# Nanobody design against a Lacticaseibacillus RelE/ParE family toxin

The target was a RelE/ParE family toxin from a type II toxin-antitoxin system of Lacticaseibacillus. The site comprised a helical stretch, the loop following it and the N-terminal strand.

Target sequence: MYRVNIYPEARADLFKLEAYLTQSFGHRIANQKIKSLLDQLDGLSYFPRLGKRVPQFVEMESANLFTLQAGKNTVLYHVNDDQAVISIYAVIDIRSELIRAKAFFFRERD

Starting nanobody (VHH): QVQLVESGGGSVQAGGSLRLSCAASGNTFSIKVLGWFRQAPGKEREGVAALFRSTGITYYADSVKGRFTVSLDNAKNTVYLQMNSLKPEDTALYYCAAELETDDYGSNRPREFQYWGQGTQVTVSA

Predicted starting complex, target first:
């Protein structure tokens, strides 16, 4: 089973998302939605390749960069088969141009 | 603080069906994942199915996909494993297990099942 590791940037994204949801829908609904998202991230321990492989920007040899759709959010993550580790890089709005920029930024991190 | 009691094991011919039950009691409020595991004689214990309590998301081992279904009755705090199209290779001692919630966004998120049932035997004859 793979270990899930949430990068500092993704933790910050989750905090911002929780704050937005709390302001918009209240603490109870925000907590429920964050728990659901975390459960989906934890599910990658069983199915590391549940997401879609990022189309290659691809002069880079980053073979294991994926996106997972979790409601209205896109999760950018990497699969390290050698260490059995999932690295969660970002959690962002599904329609955001930011996903491409973050994929480019993280493409060689692991 | 969580007790898990399995039932529903028994003997069946290949192609048959069984339904296992796991009744959870005690401090069940904190349960995050309910899992089914099995161990055949001389083999390592293996995961069979898992259910995330708050979302209802389920996962299955490849060897049982399409044949086994895990479900939860929240009112009874009971998780079920419906086992169809049983094969002799499914013969094992079946365990129910529970993983408790963690409190935060912790950076490392391992799978750890803290509570285990005693097991129920499933025997599938050719």
């Amino acid at each position: 089973m793979y270990r899930v590791n949430i990068y500092p940037e993704a933790r910050a994204d989750l905090f911002k998302l929780e704050a937005y949801l709390t302001q918009s829908f209240g603490h109870r609904i925000a907590n429920q939605k964050i728990k659901s998202l975390l459960d989906q991230l934890d599910g990658l321990s069983y199915f590391p390749r549940l997401g879609k492989r990022v189309p290659q920007f691809v002069e880079m040899e980053s073979a294991n960069l994926f996106t997972l759709q979790a409601g209205k959010n896109t999760v950018l993550y990497h699969v390290n088969d050698d260490q059995a580790v999932i690295s969660i890089y970002a959690v962002i709005d599904i329609r955001s141009e930011l996903i491409r920029a973050k994929a480019f930024f993280f493409r060689e991190r692991d | 603080q969580v007790q898990l009691v399995e039932s529903g094991g028994g003997s069946v011919q290949a192609g048959g069906s069984l339904r296992l039950s796991c009744a959870a009691s005690g401090n069940t409020f904190s349960i995050k994942v309910l899992g089914w595991f099995r161990q055949a004689p001389g083999k390592e214990r293996e995961g069979v199915a898992a259910l995330f309590r708050s979302t209802g998301i389920t996962y299955y081992a490849d060897s049982v996909k399409g044949r086994f279904t895990v479900s939860l009755d929240n009112a009874k705090n009971t998780v079920y494993l419906q086992m169809n199209s049983l094969k002799p290779e499914d013969t094992a001692l079946y365990y129910c297990a529970a993983e408790l919630e963690t409190d935060d966004y912790g950076s490392n998120r391992p799978r750890e099942f803290q509570y285990w049932g005693q097991g129920t035997q499933v025997t599938v004859s050719a």

All complexes were modelled, and the binding outcomes were predicted from them rather than measured. A script made each step's swaps on the running best nanobody. Numbering is sequential along each chain and follows no antibody scheme.

## Step 1

Swapping threonine 55 to tyrosine in CDR2 and arginine 111 to leucine in CDR3 was predicted to impair binding. Neither the starting design nor the variant had a reliable pose, so contacts could not explain the result.

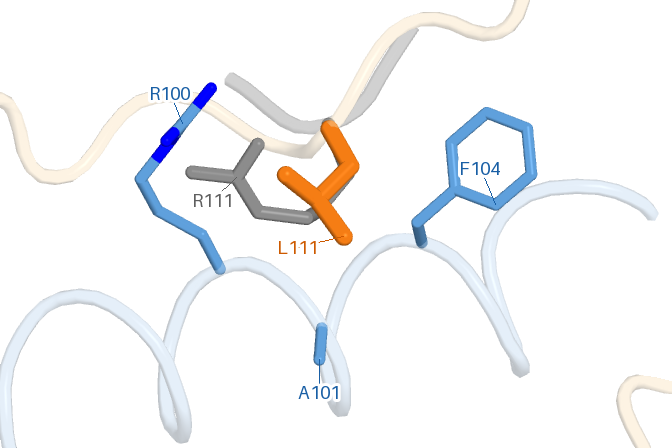
Arginine 111 to leucine, with the old side chain overlaid in gray, the new one in orange and target Arg100, Ala101 and Phe104 in blue. Each close-up shows one of several predicted models, with close polar atoms joined by dashes; a bond that most other predictions lack is treated as absent in the text.

## Step 2

Two CDR2 swaps, threonine 55 to serine and tyrosine 59 to glutamine, were predicted to improve binding and were carried forward. A defined pose emerged, with Ser55 hydrogen-bonded to target Asp39. Binder Gln59 hydrogen-bonded to the target's Gln40 backbone and lay against its Gly43, Phe47 and Leu50. Slimmer polar side chains may have fitted the helix better, though neither swap was tested alone.

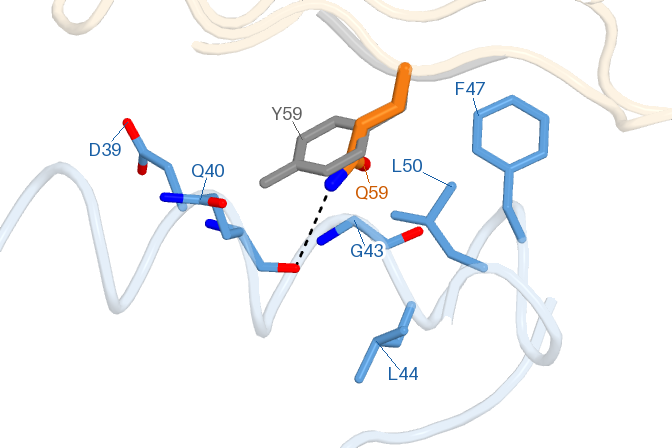
Tyrosine 59 to glutamine, overlaid near target Gln40, Gly43, Phe47 and Leu50.

## Step 3

Together, serine 55 to glycine, glutamate 99 to lysine and phenylalanine 113 to asparagine were predicted to impair binding severely. Ser55 had bonded to target Asp39. In CDR3, Glu99 had hydrogen-bonded to target Tyr46, while Phe113 had rested on target Met1 and Tyr46. The pose became uncertain, perhaps because both loops lost contacts at once.

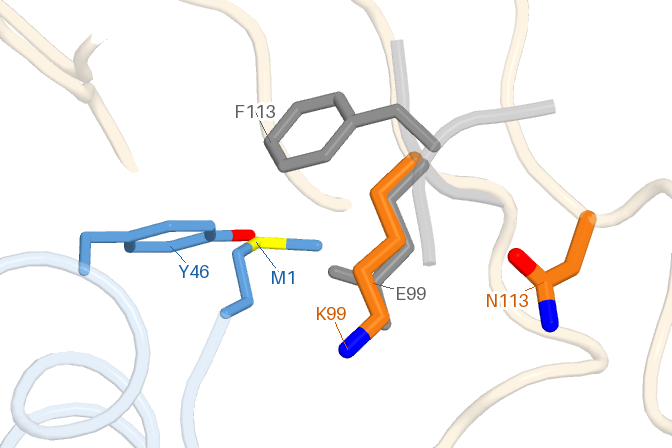
Glutamate 99 to lysine and phenylalanine 113 to asparagine, overlaid near target Met1 and Tyr46.

## Step 4

A large impairment was predicted for alanine 50 to valine, serine 54 to glutamine and serine 55 to tyrosine. These CDR2 positions had met target Tyr46, Lys35 (faintly) and Asp39, respectively. The variant could not be placed reliably, and tyrosine may have been too large to reproduce serine's hydrogen bond.

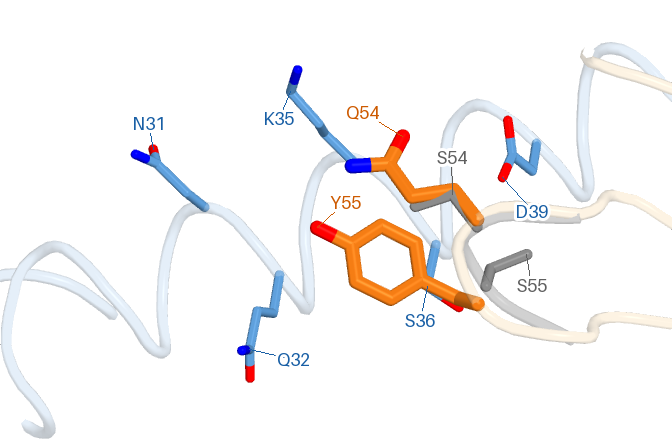
Serine 55 to tyrosine and serine 54 to glutamine, near target Lys35 and Asp39.

## Step 5

Changing phenylalanine 52 to tyrosine and isoleucine 57 to leucine was predicted to impair binding sharply. Phe52 had covered target Asp39, Asp42, Gly43 and Tyr46, and Ile57 had leaned on target Gln40. Even these conservative swaps left no dependable pose, suggesting a close fit between CDR2 and the helix.

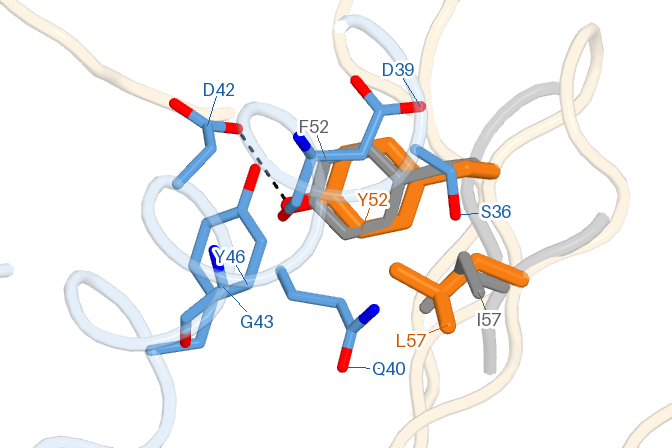
Phenylalanine 52 to tyrosine and isoleucine 57 to leucine, near target Asp39, Gln40 and Gly43.

## Step 6

Phenylalanine 52 to isoleucine, glutamine 59 to tyrosine and proline 110 to lysine were predicted to impair binding greatly. Pro110 in CDR3 had only grazed target Arg3. The unresolved pose more likely reflected losing the flat ring over target Gly43 or the amide bonded to target Gln40.

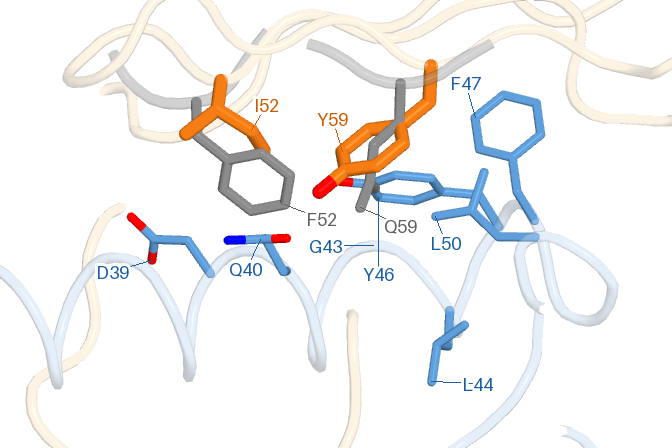
Glutamine 59 to tyrosine and phenylalanine 52 to isoleucine, near target Gln40, Gly43 and Phe47.

## Step 7

Predicted binding was badly impaired by phenylalanine 52 to asparagine with asparagine 108 to arginine. A small amide probably could not replace the ring's broad contact with the helix. Position 108 had brushed target Arg3, so arginine may also have brought like charges together, though no trustworthy pose remained to show it.

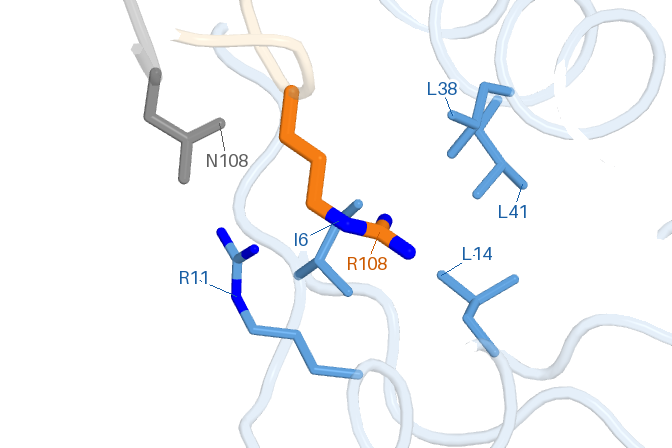
Asparagine 108 to arginine, overlaid near target Ile6, Arg11 and Leu38.

## Step 8

Swapping phenylalanine 52 to proline, glutamine 59 to phenylalanine and proline 110 to methionine was predicted to impair binding heavily. The pose was again uncertain. Both the ring over the helix and the amide bonded to target Gln40 were gone, and proline may have distorted CDR2. Position 110 had little contact to lose.

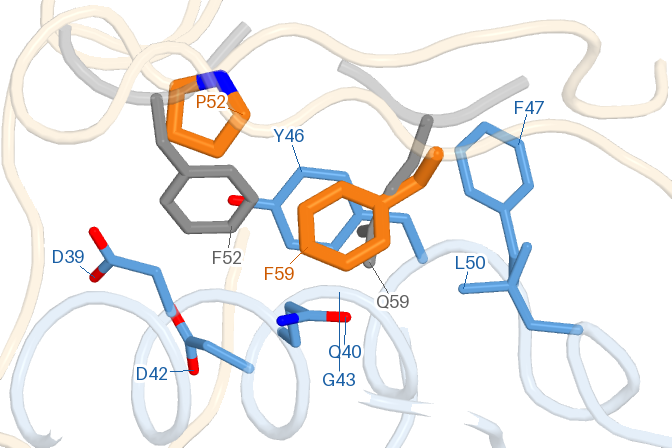
Glutamine 59 to phenylalanine and phenylalanine 52 to proline, near target Gln40, Gly43 and Phe47.

## Step 9

Valine 33 to asparagine in CDR1, paired with arginine 111 to lysine, was predicted to impair binding. Val33 had sat against target Tyr46. Arg111 had hydrogen-bonded to that tyrosine, touched target Ser45 and formed a salt bridge with target Asp42. Lysine kept the charge but lacked arginine's branched hydrogen-bonding group, while asparagine made a nonpolar position polar. Either could explain why no clear pose remained.

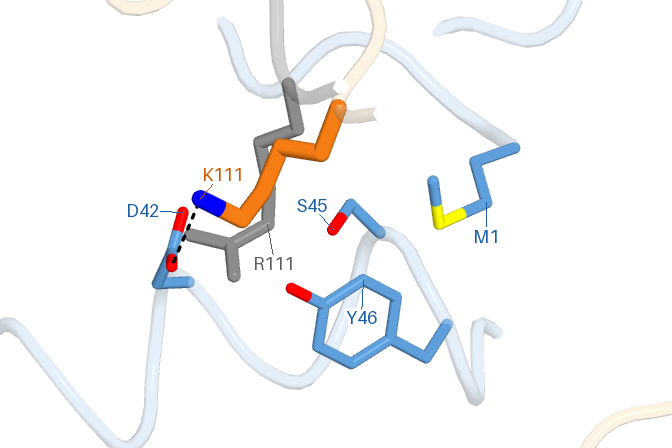
Arginine 111 to lysine, near target Asp42, Ser45 and Tyr46.

## Step 10

With glutamine 59 to asparagine and asparagine 108 to leucine, the prediction was strongly impaired binding. The variant had no settled placement. Asparagine, one carbon shorter, may have fallen short of the target's Gln40 backbone, while leucine removed a polar group near target Arg3.

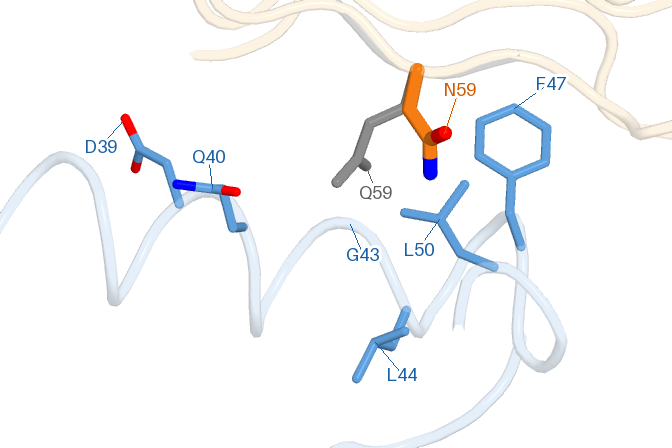
Glutamine 59 to asparagine, overlaid near target Gln40, Phe47 and Leu50.

## Step 11

On its own, alanine 50 to isoleucine was predicted to improve binding, and it joined the running best. Alanine had reached only target Tyr46, whereas isoleucine also met target Phe47. The larger hydrophobic side chain probably filled space beside the two rings, outweighing the loss of binder Val33's contact with Tyr46.

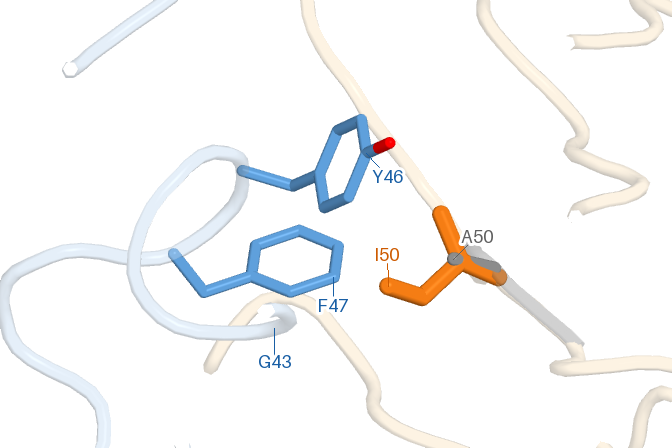
Alanine 50 to isoleucine, near target Gly43, Tyr46 and Phe47.

## Step 12

The single swap of asparagine 108 to tyrosine was predicted to impair binding. In the running best, Asn108 now lay against target Arg3 and hydrogen-bonded to it through both backbone and side chain. Tyrosine kept only a glancing contact, suggesting that the compact amide let CDR3 approach the strand more closely.

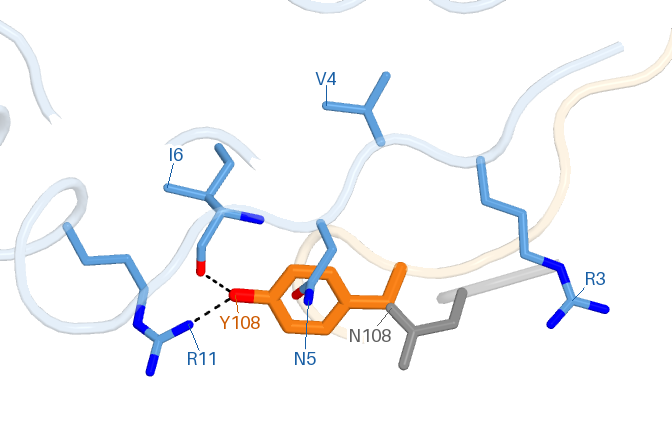
Asparagine 108 to tyrosine, near target Arg3, Val4 and Asn5.

## Step 13

Changing lysine 32 to histidine in CDR1 was predicted to impair binding. Lysine's salt bridge with target Asp42 gave way to faint contacts with target Lys35, Asp39 and Asp42, and binder Arg111 stopped packing against Asp42. Histidine, shorter and mostly uncharged, appeared to suit this acidic patch less well.

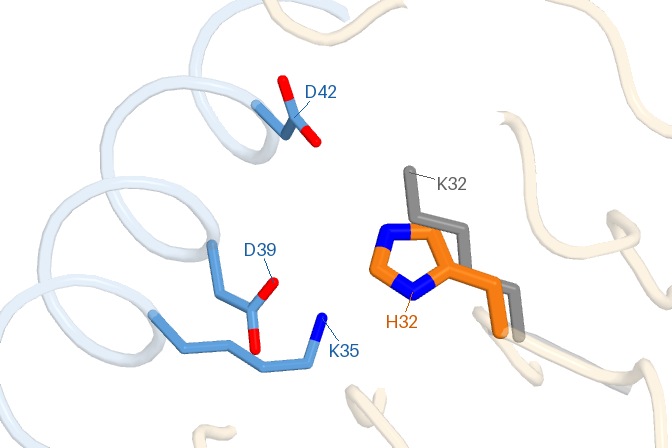
Lysine 32 to histidine, near target Lys35, Asp39 and Asp42.

## Step 14

Serine 55 to glutamine and glutamate 99 to aspartate were predicted to impair binding severely. The old side chains had hydrogen-bonded to target Asp39 and Tyr46, respectively. Polarity and charge were preserved, yet the pose became unreliable, so length probably mattered at one or both positions.

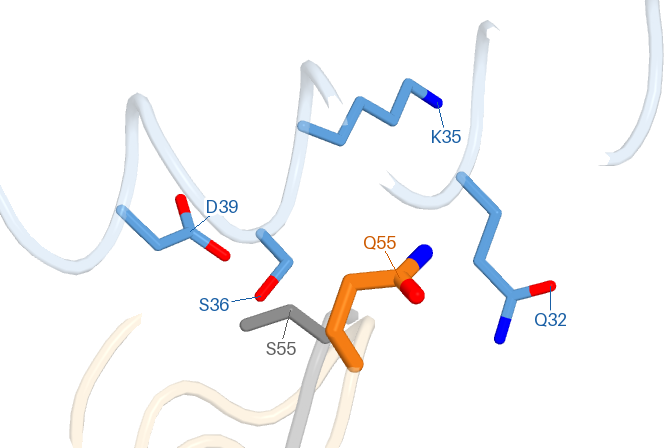
Serine 55 to glutamine, near target Lys35, Ser36 and Asp39.

## Step 15

Three CDR3 swaps, serine 107 to aspartate, proline 110 to glutamate and phenylalanine 113 to valine, were predicted to improve binding greatly, and all were kept. Neither Ser107 nor Pro110 had held a consistent contact. Asp107 formed a salt bridge with target Arg11 and lay against target Ile6, their backbones hydrogen-bonded. Glu110 only grazed target Arg3, and Val113 retained little of phenylalanine's contact with target Met1 and Tyr46.

Elsewhere, binder Arg109 gained a backbone-to-backbone hydrogen bond with target Val4, and binder Val33 and Phe37 closed on target Tyr46. The added negative charge may have helped CDR3 pair with the strand near the two target arginines, but no single swap could be credited.

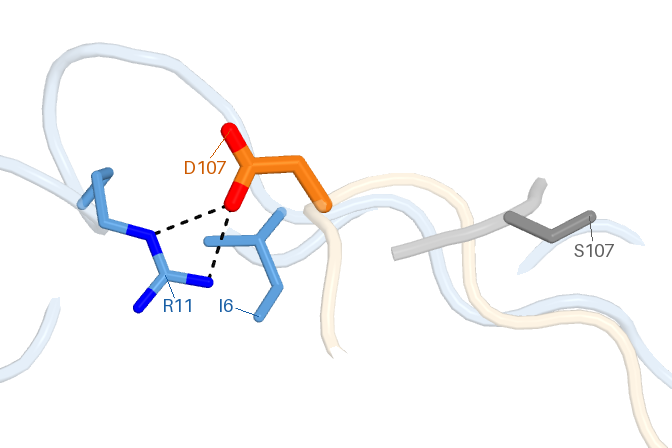
Serine 107 to aspartate, overlaid near target Ile6 and Arg11.

## Step 16

Combining isoleucine 50 to alanine, phenylalanine 52 to isoleucine and glutamine 59 to tyrosine was predicted to impair binding sharply. The old side chains had together spanned the target from Asp39 to Leu50. No reliable pose survived, suggesting that the new CDR3 contacts could not compensate for a disrupted CDR2.

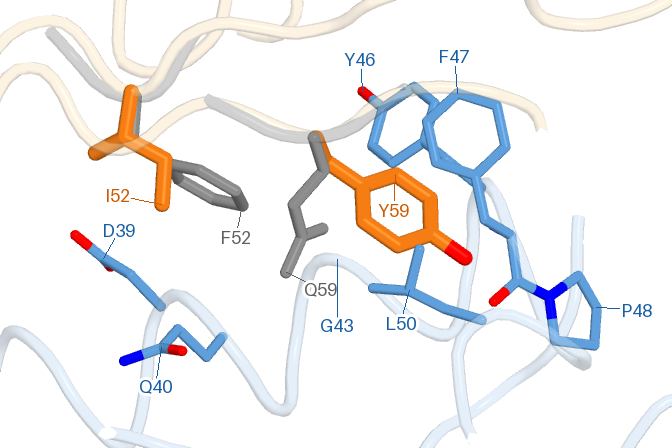
Glutamine 59 to tyrosine and phenylalanine 52 to isoleucine, overlaid near target Gln40, Gly43 and Phe47.

## Step 17

Serine 54 to lysine with glutamate 110 to tyrosine was predicted to leave binding essentially unchanged, so the running best stood. Position 54 lost its faint contact with target Lys35, while Tyr110 rested more fully on target Arg3. Both positions seemed peripheral, although opposing effects could have cancelled.

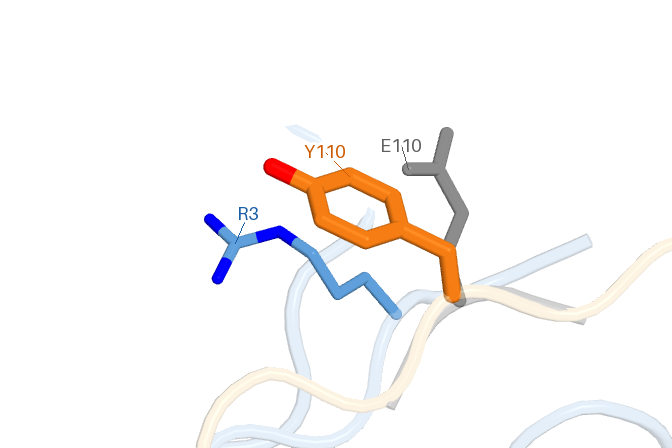
Glutamate 110 to tyrosine, near target Arg3.

## What the predictions favored

The overall best came from step 15 and was predicted to bind far better than the start, with a confidently modelled interface. It carried Ile50, Ser55, Gln59, Asp107, Glu110 and Val113.

Final nanobody: QVQLVESGGGSVQAGGSLRLSCAASGNTFSIKVLGWFRQAPGKEREGVAILFRSSGITQYADSVKGRFTVSLDNAKNTVYLQMNSLKPEDTALYYCAAELETDDYGDNREREVQYWGQGTQVTVSA

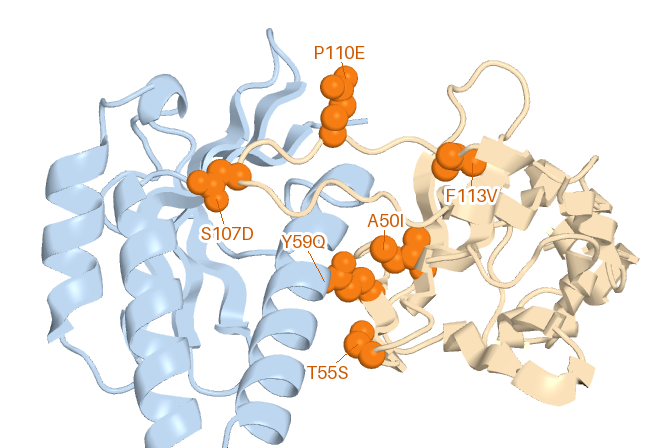
The final complex, with the target pale blue, the binder pale orange and side chains that differ from the start as orange spheres.

Along the helix, the predictions favored a close-fitting CDR2: hydrophobic Ile50 beside target Tyr46 and Phe47, aromatic Phe52 over target Gly43, small polar Ser55 at target Asp39, and Gln59 reaching the target's Gln40 backbone. Binder Val33, Phe37 and Glu99 also surrounded Tyr46. The target's acidic Asp39 and Asp42 suited long positive side chains, with binder Lys32 bridging both and binder Arg109 and Arg111 bridging Asp42.

Along the strand, they favored CDR3 backbone pairing with target Val4 and Ile6, acidic Asp107 facing target Arg11, and compact Asn108 at target Arg3.

The clearest swaps to avoid were histidine at binder position 32 and tyrosine at 108, each tested alone. Replacing binder Phe52, Ser55, Gln59, Glu99 or Arg111 was also consistently disfavored, even with similar residues, though that evidence came only from combined swaps.